A phenylalanine sat next to a tyrosine on a helix of the target, methylated-DNA--[protein]-cysteine S-methyltransferase from Chloroflexota, offering an aromatic surface to an 83-residue minibinder. All structures and binding outcomes here were computed, not measured.

Target: MTRDLYRIATTPIGWIGLIWSDAGLKRSTLPLSTYFQAVCDLKLDGKYDEAGENDPYFMNISGYLEDYVSGINPNRKPVLDIVGTDFQTAVWRVTASISYGTTQSYSWVAGRIGKPNSFRAVGQALKANPVPIFVPCHRVISSSKGLGGYVGTSAIDTKHKLLQLEGYI

Starting binder: MKRRRAKRRARTSASRREARRLMKELLNILKELKKLEKRPPSRRSRARQARLDEELDKLFFELEDYYSVQELLRMIKKHEKKQ

Modelled complex:
């Protein structure tokens, strides 16, 4: 069995940890302020080898991230190798359909998966998103709070930065 | 930018002493960062945290001359369990 690979991408919006298999991207981190934080957040456990800087898959992901952080809507997503419950997978698939530079509510996602009363569970599924940015959970916002929420909380700051980069705000 | 590594340094007594010194310094920085995490943020505490974060990354990069990333993470986790 081929071991999964990891590498930390350096981007203008922070350090992003990445883990992939032969089948695709398995995990990413949000942009983090230090290399150490990115290493820790990947939760490496000895199953993973560090990919070289010129690894073809890493170069493809790096190109995608370079376009994204430059304000260019990337056209080619990396192939994903993510696993979740049927509910989680439905949420992530609908979330992936939300266009760059736009947002939808938690209730909208719940309605799209055919479970309109499930908006709190949608929130939990998005919190469990294994590949932030690539499944764009930051594009799902509260309809009651919008973007006028708390300034200074780290989760809200990251969501705000990504939406700002996309031109939504 | 991360430095490329061809080989880990040979195990000499001088090399082991340097690795131990660097690890002790890294663990001290982690201890200080945990203390700052417990206090309300201020401009002074944010500036100190930024400086410690930068030094932590520098030390972690230096320690990669001696250990793999996974070895370093295990050593840090072991130290945290002793706390």
């Amino acid at each position: 069995m081929t071991r999964d690979l990891y590498r930390i991408a350096t981007t203008p919006i922070g350090w992003i940890g990445l883990i992939w298999s032969d089948a695709g991207l398995k995990r990413s981190t949000l942009p983090l302020s230090t290399y150490f934080q990115a290493v820790c957040d990947l939760k490496l456990d000895g199953k993973y080898d560090e990919a070289g800087e010129n690894d073809p898959y890493f170069m493809n992901i790096s190109g995608y991230l370079e376009d994204y952080v430059s304000g260019i809507n990337p056209n080619r997503k990396p192939v994903l190798d993510i696993v979740g419950t049927d509910f989680q997978t439905a949420v992530w698939r609908v979330t992936a359909s939300i266009s760059y530079g736009t947002t939808q509510s938690y209730s909208w996602v719940a309605g799209r998966i055919g479970k309109p009363n499930s908006f709190r569970a949608v929130g939990q599924a998005l919190k469990a998103n294994p590949v932030p940015i690539f499944v764009p959970c930051h594009r799902v916002i509260s309809s009651s709070k919008g973007l006028g929420g708390y300034v200074g909380t780290s989760a809200i700051d990251t969501k705000h930065k990504l939406l700002q980069l996309e031109g939504y705000i | 930018m991360k430095r490329r590594r061809a080989k880990r340094r040979a195990r000499t007594s001088a090399s082991r002493r340097e690795a131990r010194r660097l690890m002790k310094e890294l663990l001290n920085i982690l201890k200080e960062l945990k203390k700052l995490e417990k206090r309300p943020p201020s401009r002074r505490s944010r500036a100190r945290q930024a400086r410690l974060d930068e030094e932590l990354d520098k030390l972690f990069f230096e320690l990669e001359d001696y250990y793999s990333v996974q070895e370093l993470l295990r050593m840090i986790k072991k130290h945290e369990k002793k706390q």

That phenylalanine, the target's F36, was surrounded by the binder's L30 from helix 1, L56 and F60 from helix 2, and I76 from helix 3. The binder's D57 hydrogen-bonded to the backbone of target Y35 and F36. Every mutation below was made in the binder, on the baseline, meaning the best design so far.

## Trial 1

The A6P, E64M, I76V variant's predicted engagement with the target intensified, and it became the baseline. Binder E64 had hydrogen-bonded to target Y35 but lay near the like-charged target E50; methionine gave up both relationships. V76 kept its contact with target F36, loop position 6 stayed unengaged, and binder D53 gained a hydrogen bond to target S33. Relief of repulsion may have helped, though no mutation was isolated.

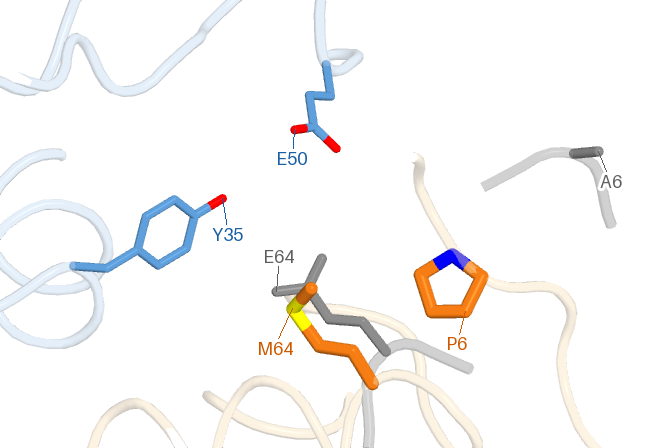
E64M and A6P with target Y35 and E50; close-ups show old side chains in gray, new ones in orange and target residues in blue. The close-ups each come from a single predicted structure, whose polar contacts are dashed; the description keeps to bonds found in a majority of the models.

## Trial 2

The F61I, Q70M, L73D variant was predicted to bind far less avidly than the baseline, and could not be docked reliably. Binder F61 had rested against target Y35, Q70 had touched G46 and hydrogen-bonded to the Y48 backbone, and L73 had covered V39 and C40. Putting a carboxylate on that nonpolar patch was plausibly costly.

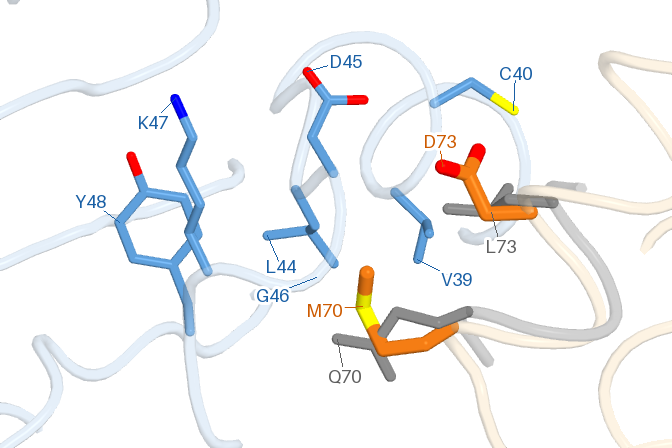
Q70M and L73D with target V39, C40 and L44 through Y48.

## Trial 3

Binding was modelled for M1F, L56S and F60S, which hurt it severely and left no trustworthy complex. Binder M1 had only grazed target Y35, whereas L56 and F60 had enclosed target F36, with F60 also meeting Y35. Small, polar serines probably left those rings poorly covered.

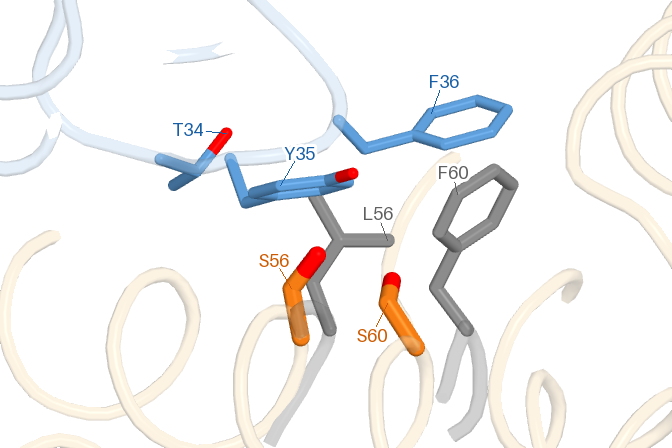
F60S and L56S with target T34, Y35 and F36.

## Trial 4

K2R, D53E and D57T came next, giving a far looser predicted binder whose placement was uncertain. Binder K2 had no target partner, and D53 had engaged target S33 and T34. Threonine lacked the carboxylate with which D57 probably accepted hydrogen bonds from the target's backbone amides, making it a suspect.

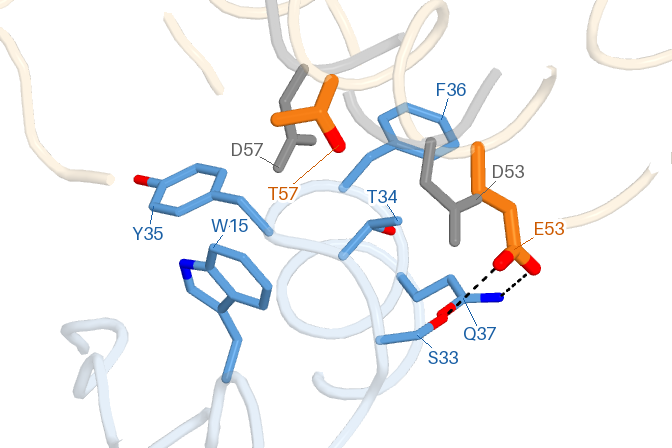
D57T and D53E with target W15 and S33 through Q37.

## Trial 5

The D53L, Q70S variant's modelled engagement faded sharply, and the binder shifted on the target. L53 still touched target T34 but could not hydrogen-bond to S33. The short S70 merely brushed target G46 and lost the bond to the Y48 backbone. Either loss might have contributed.

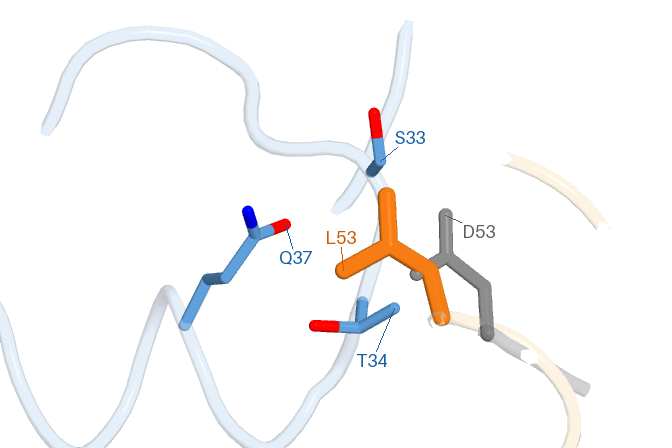
D53L with target S33, T34 and Q37.

## Trial 6

The L30R, D53F, D57E variant was expected to bind much more weakly than the baseline, with no dependable binding mode. Arginine brought charge to a position beside target F36, and phenylalanine removed the hydrogen-bonding partner of target S33. Glutamate kept the charge of D57, but its extra length may have spoiled the fit to the target backbone.

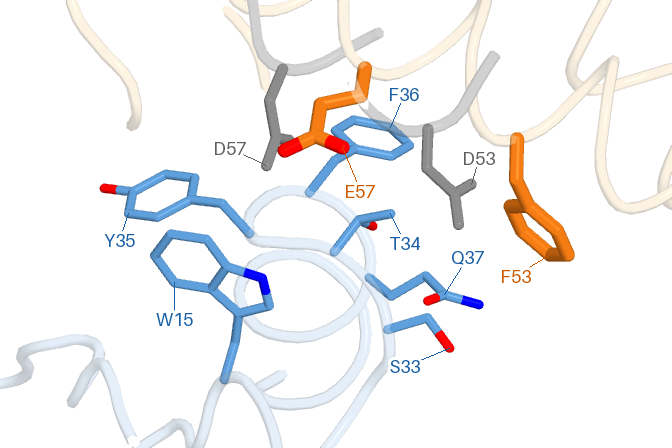
D57E and D53F with target W15 and S33 through Q37.

## Trial 7

Together, M1Q, L30F and D53Q badly hurt predicted binding. Binder Q1 lost a faint contact with target Y35, while F30 still met F36. Q53 stayed against target T34 without bonding to S33. That missing bond echoed trial 5, although crowding by the larger F30 was also possible.

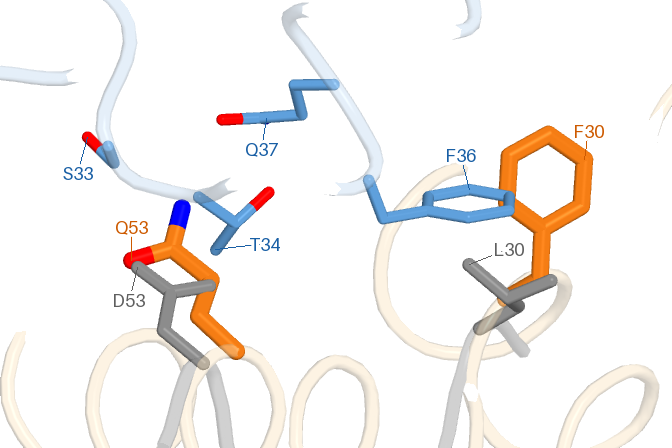
D53Q and L30F with target S33, T34, F36 and Q37.

## Trial 8

With D57W, F60W and V69L, the result was a far looser predicted binder, lacking a credible docked position. Binder V69 had only skimmed target Y6, V39 and L44. The tryptophans probably mattered more, since they added bulk against target Y35 and F36 while removing the D57 carboxylate.

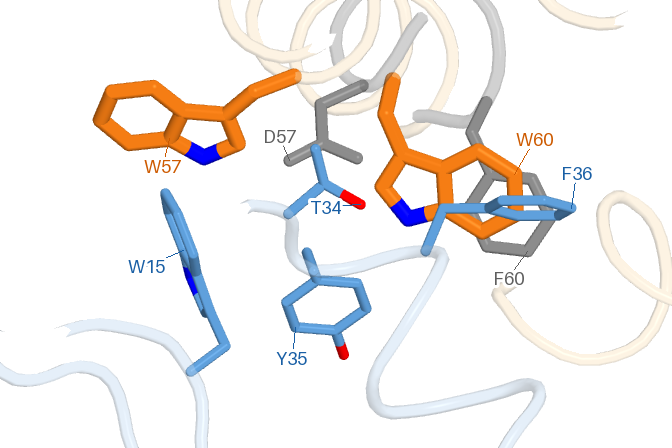
D57W and F60W with target W15, T34, Y35 and F36.

## Trial 9

The R3K, D53E variant's computed engagement strengthened, making it the new baseline. Neither residue at binder position 3 held a steady target contact. E53 preserved the hydrogen bond to target S33 and the contact with T34, so the contacts did not explain the gain. Glutamate was evidently acceptable here, which pointed further toward D57T in trial 4.

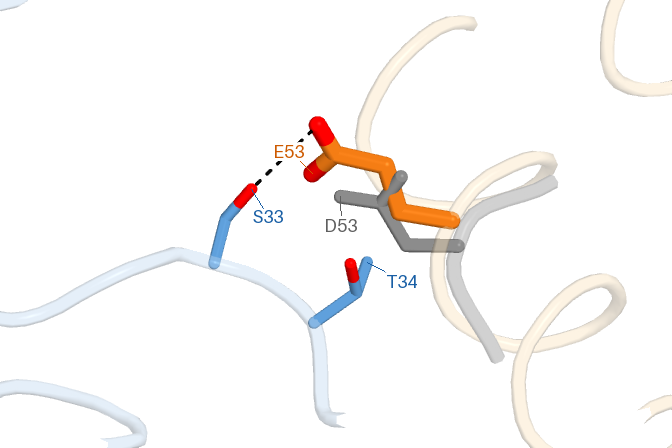
D53E with target S33 and T34.

## Trial 10

The K3R, R16P, L36V variant was predicted to bind more avidly than the baseline and replaced it. The restored binder R3 now hydrogen-bonded to the backbone of target P12 and lay against G14 and W15. Binder R5 gained a salt bridge with target E50, despite approaching the positive R7, and Q70 regained contact with G46.

Positions 16 and 36 in binder helix 1 made no steady target contact. Because arginine at position 3 had been unengaged earlier, those mutations may have helped reposition the N-terminal loop.

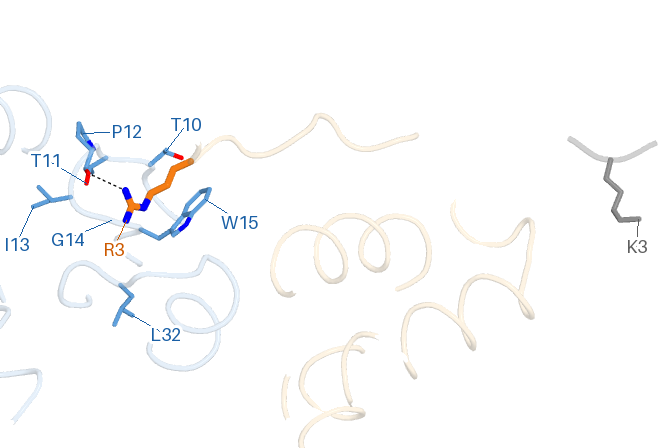
K3R with target T10 through W15 and L32, the old binder overlaid on the new pose.

## Trial 11

Binding was modelled for R3P, R5I and D57N, which hurt it greatly. Binder P3 touched target T10 instead of P12, G14 and W15. I5 found target I8, W15 and Y35, but lost the E50 salt bridge and a hydrogen bond to Y35. N57 kept the bond to the target's Y35 backbone but not to that of F36. New nonpolar contacts apparently could not repay these polar losses.

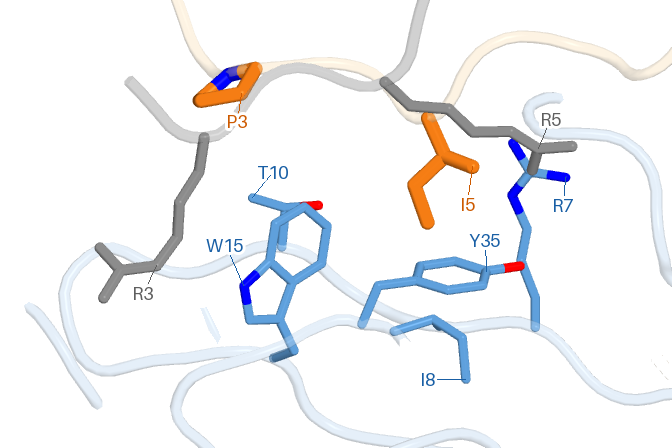
R3P and R5I with target R7, I8, T10, W15 and Y35, the old binder overlaid on the new pose.

## Trial 12

D57S and Q70F yielded a much looser predicted binder, with no reliable arrangement on the target. Serine was probably too short, and lacked the charge, to replace D57 at the target's Y35 and F36 backbone. Phenylalanine also added bulk beside target G46, so the cause remained uncertain.

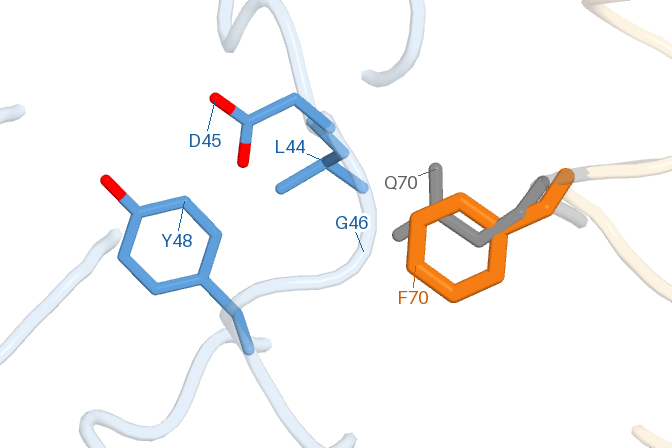
Q70F with target L44, D45, G46 and Y48.

## Trial 13

The T12K, Q70P variant's predicted engagement remained steady, and the baseline stayed. Binder loop position 12 had no lasting target contact either way. P70 touched target G46 as glutamine had, suggesting that an amide side chain was dispensable here.

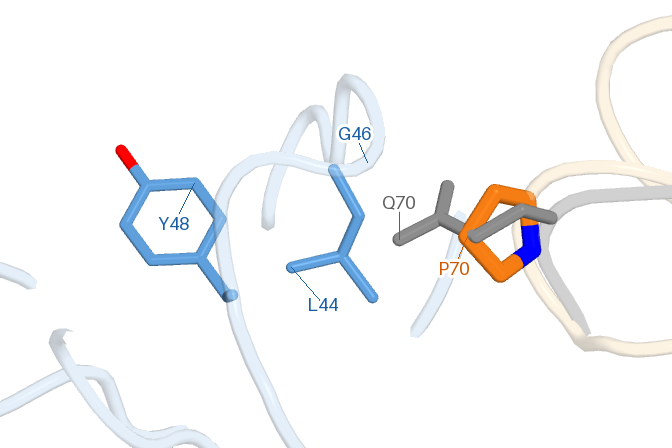
Q70P with target L44, G46 and Y48.

## Trial 14

The K35E, V69P, Q70P variant was expected to bind about as well as the baseline and was not kept. The charge reversal in binder helix 1 involved no steady target contact. P69 settled against target V39, and P70 against L44 and G46, but this extra contact brought no evident benefit.

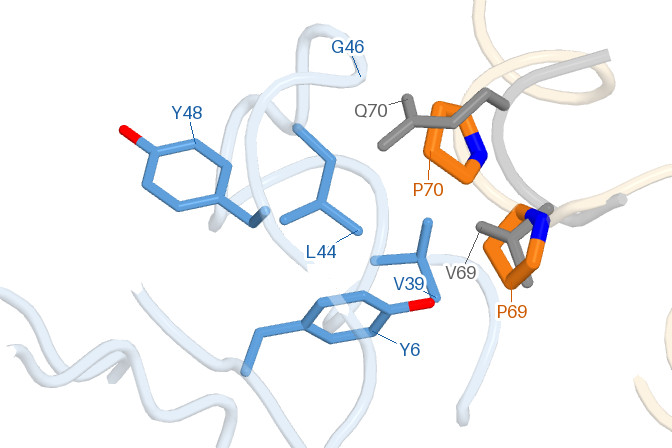
Q70P and V69P with target Y6, V39, L44, G46 and Y48.

## Trial 15

In combination, R3N, E53K and F61W hurt predicted binding. Binder N3 exchanged the contacts with target P12, G14 and W15 for a backbone hydrogen bond to T10. K53 still bonded to target S33 despite its reversed charge, and W61 reached W15 as well as Y35. Losing arginine's hold was a plausible, unproven cause.

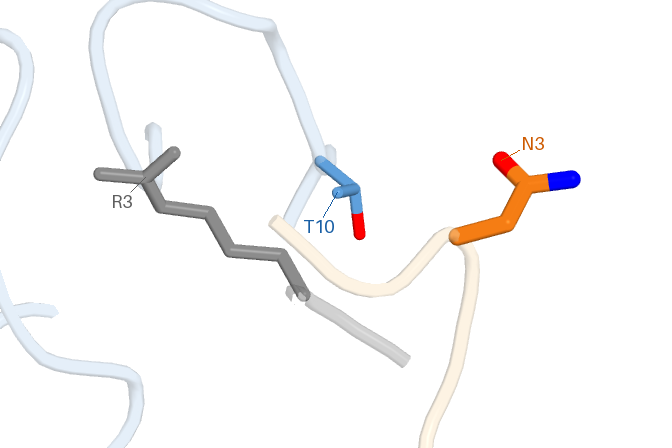
R3N with target T10, the old binder overlaid on the new pose.

## Trial 16

A10P and K24R produced a binder modelled to be about as tight as the baseline, which was retained. Neither position, one in the loop and one in helix 1, steadily touched the target before or after.

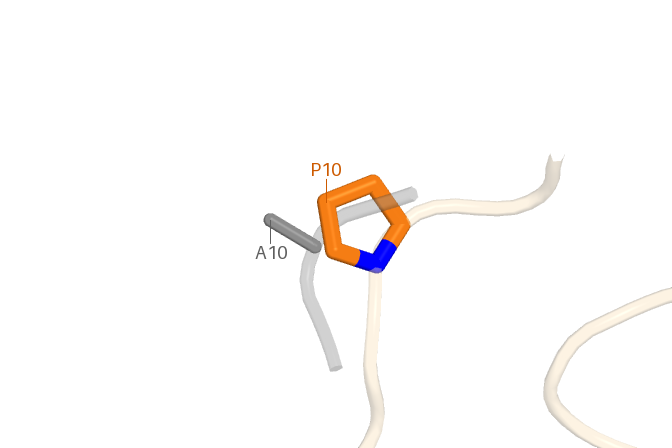
A10P, with no target residue near enough to be drawn.

## Trial 17

The E25Q, K38A, V69P variant's computed engagement held level, and the baseline stood. Binder positions 25 and 38 remained unengaged, while P69 only grazed target Y6 and V39. Binder L73 gained contact with target F36 as Q70 lost G46, with no apparent net effect.

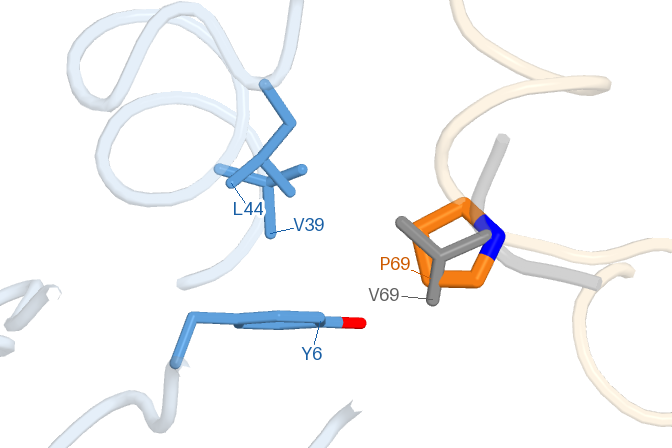
V69P with target Y6, V39 and L44.

## The final design

The best design came from trial 10 and carried A6P, R16P, L36V, D53E, E64M and I76V. It was predicted to bind far better than the start, through a confidently modelled interface.

Final binder: MKRRRPKRRARTSASPREARRLMKELLNILKELKKVEKRPPSRRSRARQARLEEELDKLFFELMDYYSVQELLRMVKKHEKKQ

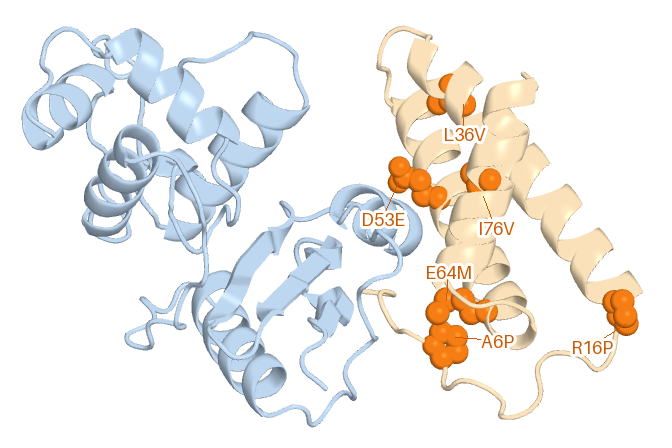
The whole final complex, with the target pale blue, the binder pale orange and side chains that differ from the start as orange spheres.

Although mutations always came in groups, the predictions favored a consistent chemistry. Target Y35 and F36 were best served by hydrophobic cover from binder L30, L56, F60, F61 and V76, with L73 against target V39. Aspartate at binder position 57 held the target backbone, and every variant replacing it fared far worse. Position 53 favored a hydrogen-bonding partner for target S33, with glutamate in the best design. Arginines at binder positions 3 and 5 extended the interface to target P12, W15 and E50.

Binder positions 69 and 70 tolerated proline without gain. The predictions argued against small polar or charged residues in the hydrophobic patch, extra bulk at its center and, more tentatively, an acidic side chain near target E50.